The target is a DUF1090 domain-containing protein from Halomonas, and the sequence shown may be just one domain of it. The binding site is mostly helical. It combines an acidic surface, including glutamates and aspartates from positions 74 to 122, with a less polar patch bordered by arginines.

Target sequence: MKRPGYLLPLCFCAAYASGALADDTNPLCSAREEEVLHELQSAEKYGNEHRIEGLQRALSNIRAHCTDESLIADAEEAVEESREEVRDRRQDLDEALREGDPDDIAEQREELQEAEDELHSDIQQLRALQGPR

The starting binder is a nanobody: QVQLQESGGGLVQAGGSLRLSCAASERLDSRDYMGWFRQAPGREREFLAQIRLGGTRGYYAESVKDRTTISRDNAKNTVYLEMNNLNADDTGIYFCAAATSRNLRREFNVDYWGQGTQVTVSS

Residues are numbered sequentially along each chain, not by an antibody scheme. All structures and binding effects here are predicted by computation, and none is measured in a laboratory. Each candidate carries one or two swaps in the binder and is compared with the incumbent, the best design so far.

Problem: How does the starting design respond to R102S/F108Y, both in CDR3?

Solution: The candidate is predicted to bind worse. Binder R102 forms a salt bridge with target E35, which serine loses. Y108 keeps phenylalanine's place against target A58, N61, I62, C66 and L71, but loses the backbone hydrogen bond to target R32. Binder R105 also parts from target E81. Either swap could be responsible, and neither is kept.

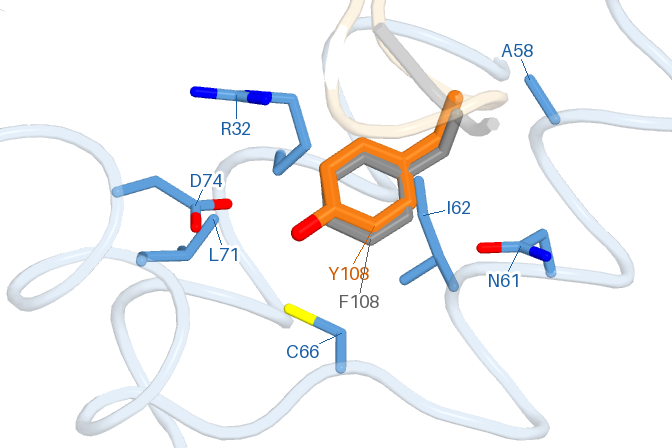
F108Y beside target R32, A58, N61, I62, C66 and L71, with the old side chain gray, the new one orange and target residues blue. The close-ups each come from a single predicted structure, whose polar contacts are dashed; the text follows the consensus of the predictions, so the two can differ.

Problem: What happens with R52K/F108L, in CDR2 and CDR3?

Solution: Predicted binding is greatly reduced, and no reliable complex emerges. In the incumbent, R52 hydrogen-bonds to target S82 and pairs with target E118 and D122. Lysine offers fewer hydrogen-bonding groups, and leucine is smaller than the ring at 108. Both may matter, but their effects cannot be separated.

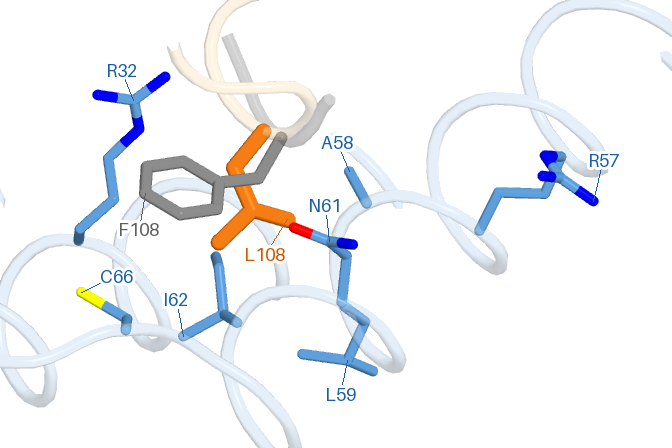
F108L laid onto the incumbent's pose, near target R32, A58, N61, I62 and C66.

Problem: What is the effect of R31K/R57Q, in CDR1 and CDR2?

Solution: This is expected to be a weaker binder. Binder R31 rests against target E118, whereas K31 finds no lasting partner. Binder R57 forms salt bridges with target E84 and D88, while neutral glutamine only grazes target E85 and R89. Losing that charge pairing plausibly contributes. The starting design remains the incumbent.

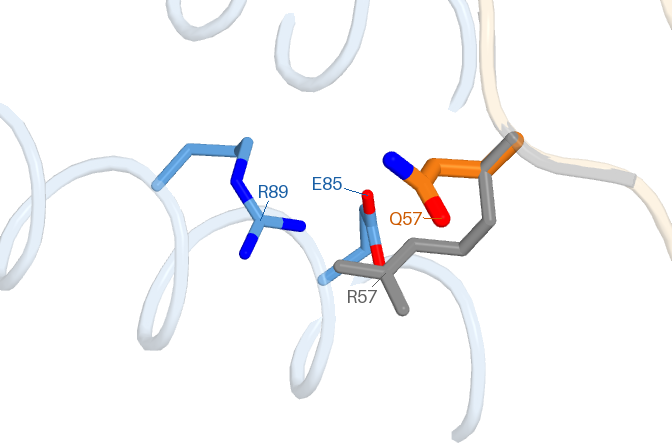
R57Q near target E85 and R89, with the old binder laid onto the new pose.

Problem: How does N103K/R105K, within CDR3, compare?

Solution: It is predicted to bind far better and becomes the incumbent. Binder N103 has only a hydrogen bond to the backbone of target D74, but K103 lies against target A78 and forms salt bridges with E118 and D122. At binder position 105, the salt bridges move from target E77 and E81 to D74 and E77.

The pose shifts too. Binder R52 gives up its bonds to target S82, E118 and D122 and pairs with E114, while binder Y33 gains a hydrogen bond to target E118. An added positive charge suits this acidic surface, though neither swap is tested alone.

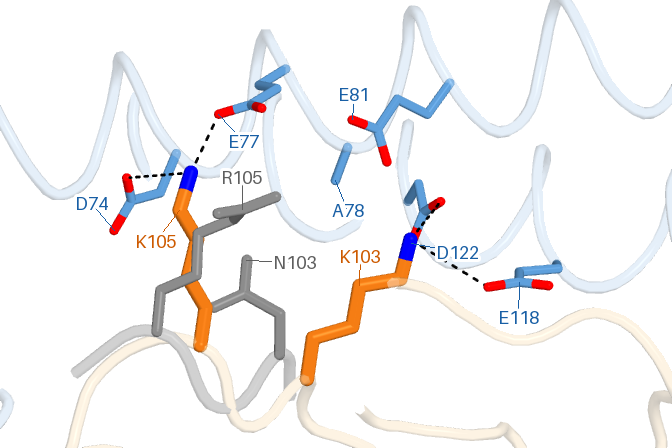
N103K and R105K among target D74, E77, A78, E81, E118 and D122.

Problem: What does G54T/R57G do in CDR2?

Solution: The pair is expected to reduce affinity sharply. T54 makes fuller contact with target E114 than glycine does. However, binder R57 now lies against target E85 and forms a salt bridge with it, and G57 has no side chain to do either. That loss probably outweighs the gain, so the incumbent stays.

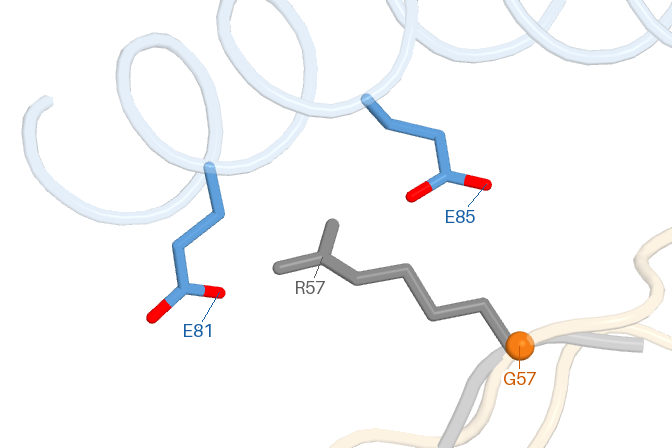
R57G near target E81 and E85.

Problem: What follows from R57W alone?

Solution: Predicted binding is improved, and the swap is carried forward. Tryptophan gives up the salt bridge to target E85 but spreads across target E85, R89, E114 and A115 and hydrogen-bonds to E118. Nearby, binder Y59 moves its hydrogen bond from target E77 to E118, and binder K105 loses its salt bridge to target D74. Even charged side chains have nonpolar stems, and a broad ring covering them appears to be worth more here than arginine's charge.

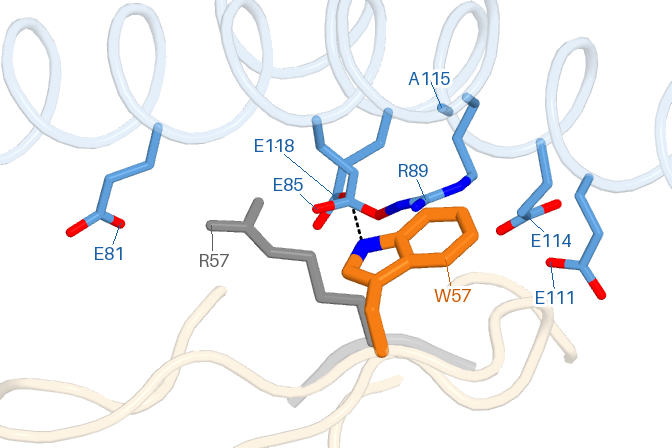
R57W among target E85, R89, E114, A115 and E118.

Problem: How does the binder take S101L, in CDR3?

Solution: The candidate is predicted to bind far worse, with no dependable placement on the target. Binder S101 only brushes target Q125, so lost contacts do not explain this. A bulky hydrophobic side chain might disturb the loop.

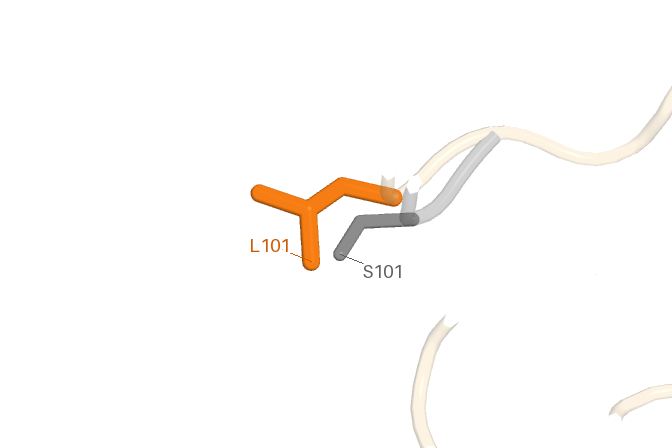
S101L laid onto the incumbent's pose, with no target residue near enough to draw.

Problem: What is the outcome of F108S?

Solution: A much weaker binder is expected. Binder F108 covers target A58, N61, I62, C66 and L71, and its backbone bonds to target R32. Serine holds none of these contacts, and the nanobody adopts another pose. This single swap suggests that the ring is an anchor that a small polar residue cannot replace.

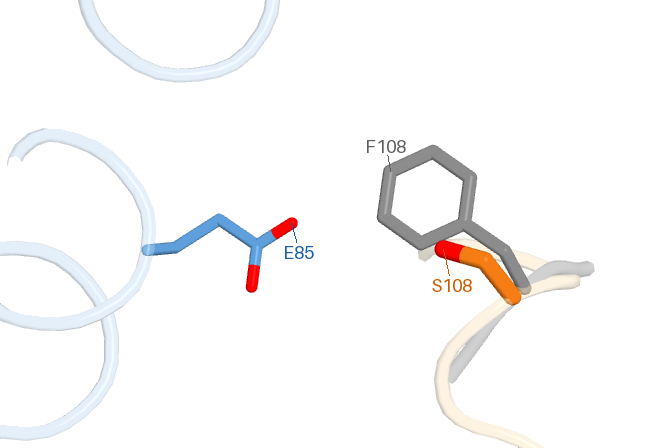
F108S near target E85, with the old binder laid onto the new pose.

Problem: And the neighboring CDR3 swap, E107N?

Solution: Predicted binding is strongly reduced. Binder E107 forms a salt bridge with target R57 and rests against target N61. Asparagine, shorter and neutral, keeps neither contact, and the pose changes. Although much of the site is acidic, this spot appears to call for a negative charge.

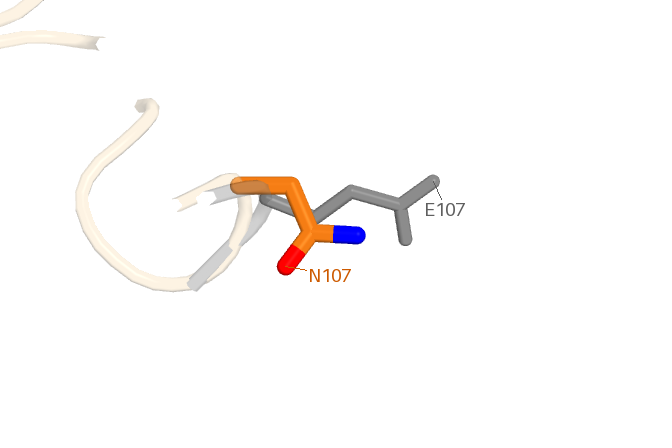
E107N with the old binder laid onto the new pose and no target residue within drawing range.

Problem: How does Y59W/D111E, spanning CDR2 and CDR3, fare?

Solution: It is expected to reduce affinity substantially. Binder Y59 lies against target E81 and E118 and hydrogen-bonds to E118, while binder D111 sits near the similarly charged target E39. Neither replacement keeps a stable contact. The pose shifts, and binder W57 also loses its bond to target E118. Tyrosine's size and hydroxyl may suit position 59, but D111E could share the blame.

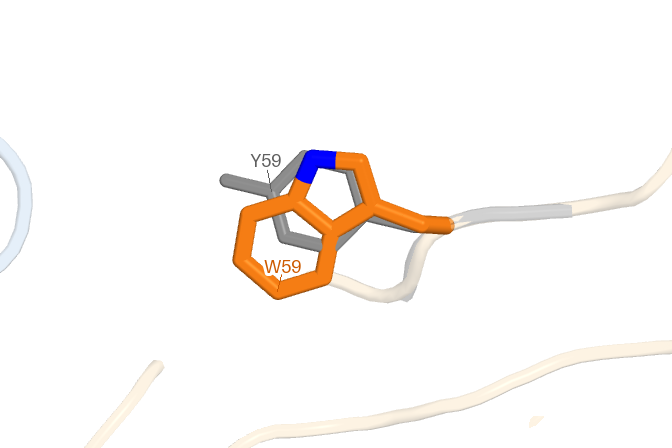
Y59W with the old binder laid onto the new pose and no target residue close enough to show.

Problem: What about S30D/K105R, in CDR1 and CDR3?

Solution: This candidate is predicted to bind much worse. Binder K105 pairs with target E77 alone, whereas R105 reaches D74, E77 and E81. Binder S30 skims target E114, and D30 loses that contact, perhaps through charge repulsion. Elsewhere, binder W57 leaves target E114, and binder Q1 and E44 lose hydrogen bonds to target N48 and H65. Extra salt bridges do not guarantee a better prediction, and the incumbent stands.

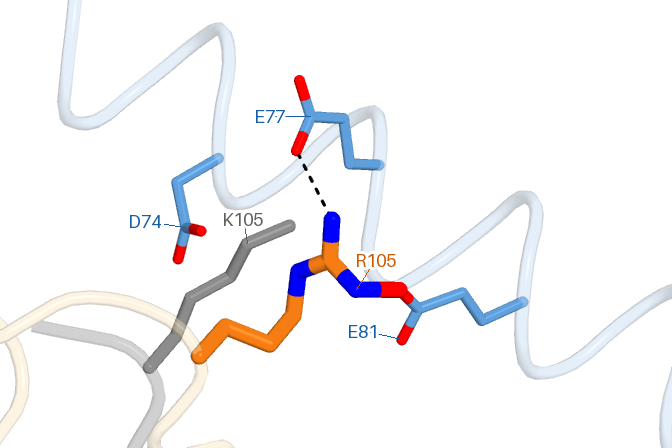
K105R beside target D74, E77 and E81.

Problem: What comes of S101D/F108W in CDR3?

Solution: The pair is expected to enhance affinity, and this candidate becomes the incumbent. W108 keeps all of phenylalanine's contacts, including the backbone bond to target R32, and extends to target H65. D101 lightly touches target S121 as well as Q125. Fuller coverage by the larger ring is a plausible explanation, though a contribution from D101 cannot be excluded.

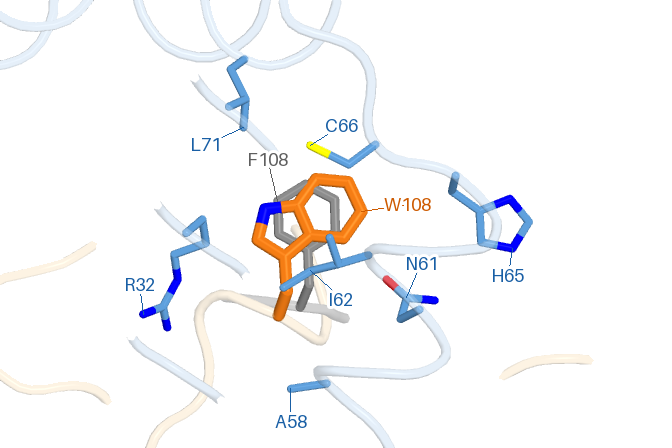
F108W against target R32, A58, N61, I62, H65, C66 and L71.

Problem: How does R52Q/N109K, in CDR2 and CDR3, affect the design?

Solution: Predicted binding is greatly reduced, and the complex cannot be modelled with confidence. Binder R52 pairs with target E114 and leans on E118, and glutamine lacks the charge for that pairing. Binder N109 just reaches target R32, which could repel a lysine. Either change might account for the result.

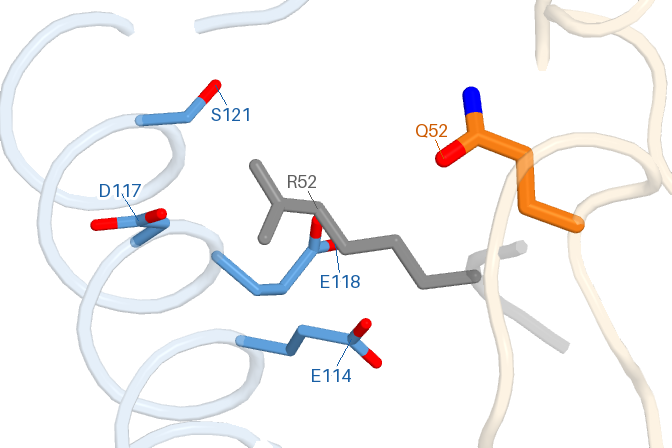
R52Q near target E114, D117, E118 and S121.

Problem: What is the result of W57D/K103R?

Solution: The candidate is predicted to bind worse. Binder R103 preserves lysine's salt bridges to target E118 and D122. Binder D57 pairs with target R89, but it approaches the negative target D88 and gives up tryptophan's broad coverage and bond to E118. Binder Y59 also moves from target E118 to E77. The lost ring is the likelier cause.

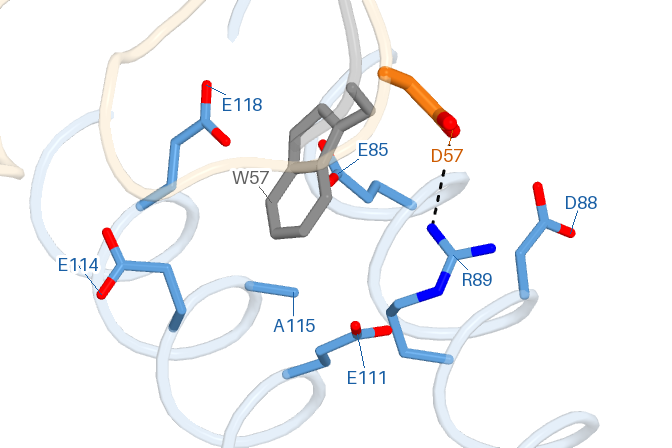
W57D among target E85, D88, R89, E114, A115 and E118.

Problem: How does W57R/R102P compare with the incumbent?

Solution: It is expected to be a far weaker binder, and no credible pose is found. Arginine at binder position 57 reverses the earlier favorable swap, removing the ring from target E85, R89, E114 and A115. Proline removes the positive charge of binder R102 from beside target R32, but it also restricts the backbone and may distort CDR3.

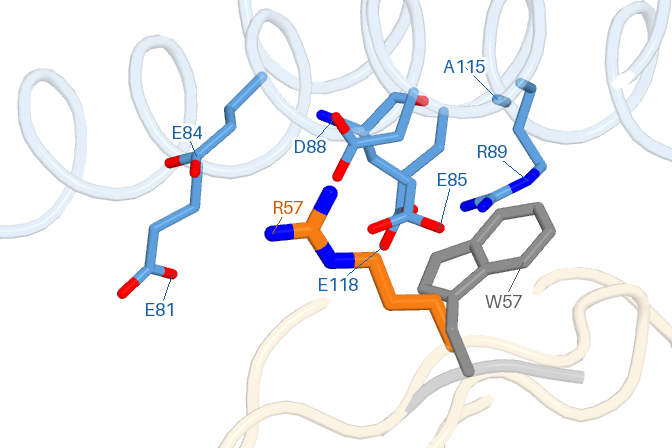
W57R laid onto the incumbent's pose, near target E85, D88, R89, A115 and E118.

Problem: What does Y33I/R102D, in CDR1 and CDR3, do?

Solution: Predicted binding is sharply reduced. D102 turns the repulsion with target R32 into a salt bridge, but isoleucine cannot make the hydrogen bond from binder Y33 to target E118. Binder W57 and Y59 lose their bonds to that glutamate too, and binder R52 switches its salt bridge from target E114 to E118. Disruption of this network probably outweighs the new charge pair.

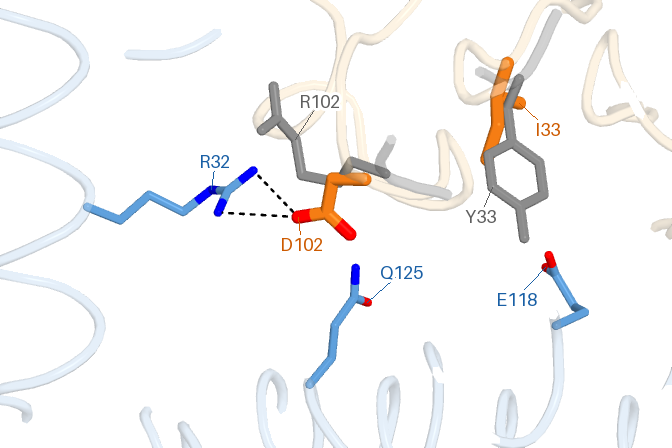
Y33I and R102D with target R32, E118 and Q125.

Problem: What happens with G55M/D111A, in CDR2 and CDR3?

Solution: The pair is expected to reduce affinity. A111 removes the negative charge near target E39 and keeps the backbone bond to target R51. Binder G55 only skims target E114, whereas M55 lies against E118. Binder R52 and W57 both lose hold of target E114, and W57 moves its hydrogen bond from E118 to E85. Methionine may crowd its neighbors, though the swaps are not tested separately. The incumbent stays.

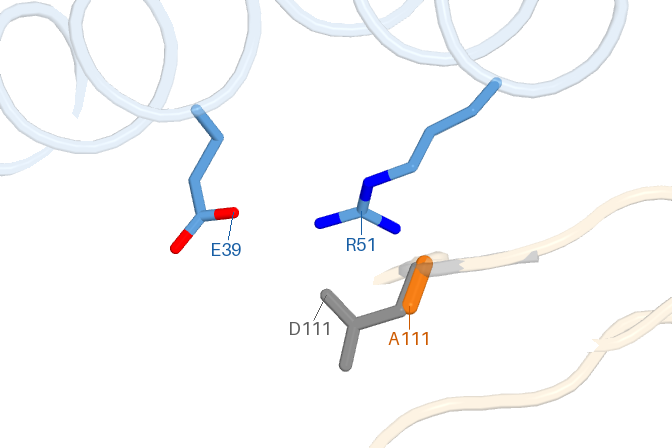
D111A near target E39 and R51.

The best design overall carries R57W/S101D/N103K/R105K/F108W. It is predicted to bind far better than the starting nanobody, and its interface is modelled with confidence.

Final sequence: QVQLQESGGGLVQAGGSLRLSCAASERLDSRDYMGWFRQAPGREREFLAQIRLGGTWGYYAESVKDRTTISRDNAKNTVYLEMNNLNADDTGIYFCAAATDRKLKREWNVDYWGQGTQVTVSS

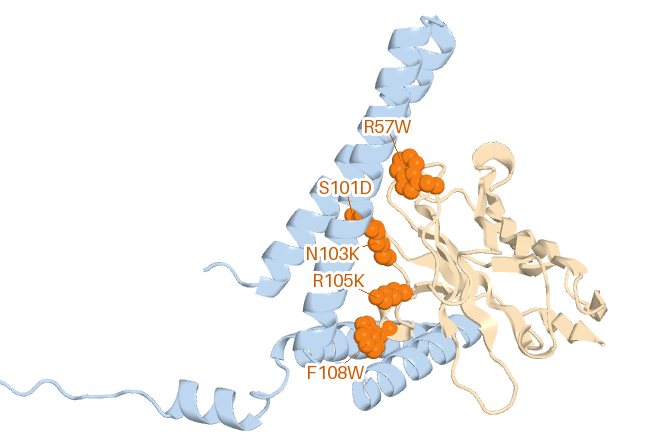
The final complex, with the target pale blue, the binder pale orange and the side chains that differ from the start as orange spheres.

For this target, the predictions favor two large aromatic anchors: binder W108 on the patch around target I62 and L71, and binder W57 across target E85, R89, E114 and A115. They favor positive charges facing the acidic helices, with binder R52 at target E114, K103 at E118 and D122, K105 at E77 and R106 at D74. Binder E107 supplies the negative charge opposite target R57, while binder Y33, Y59 and W57 hydrogen-bond to target E118.

The predictions argue against a small polar residue at binder position 108, a neutral amide at 107 and leucine at 101. Less directly, through paired swaps, they discourage shrinking position 57, replacing R52 or either tyrosine, and gaining a salt bridge at the expense of the contacts around target E114 and E118.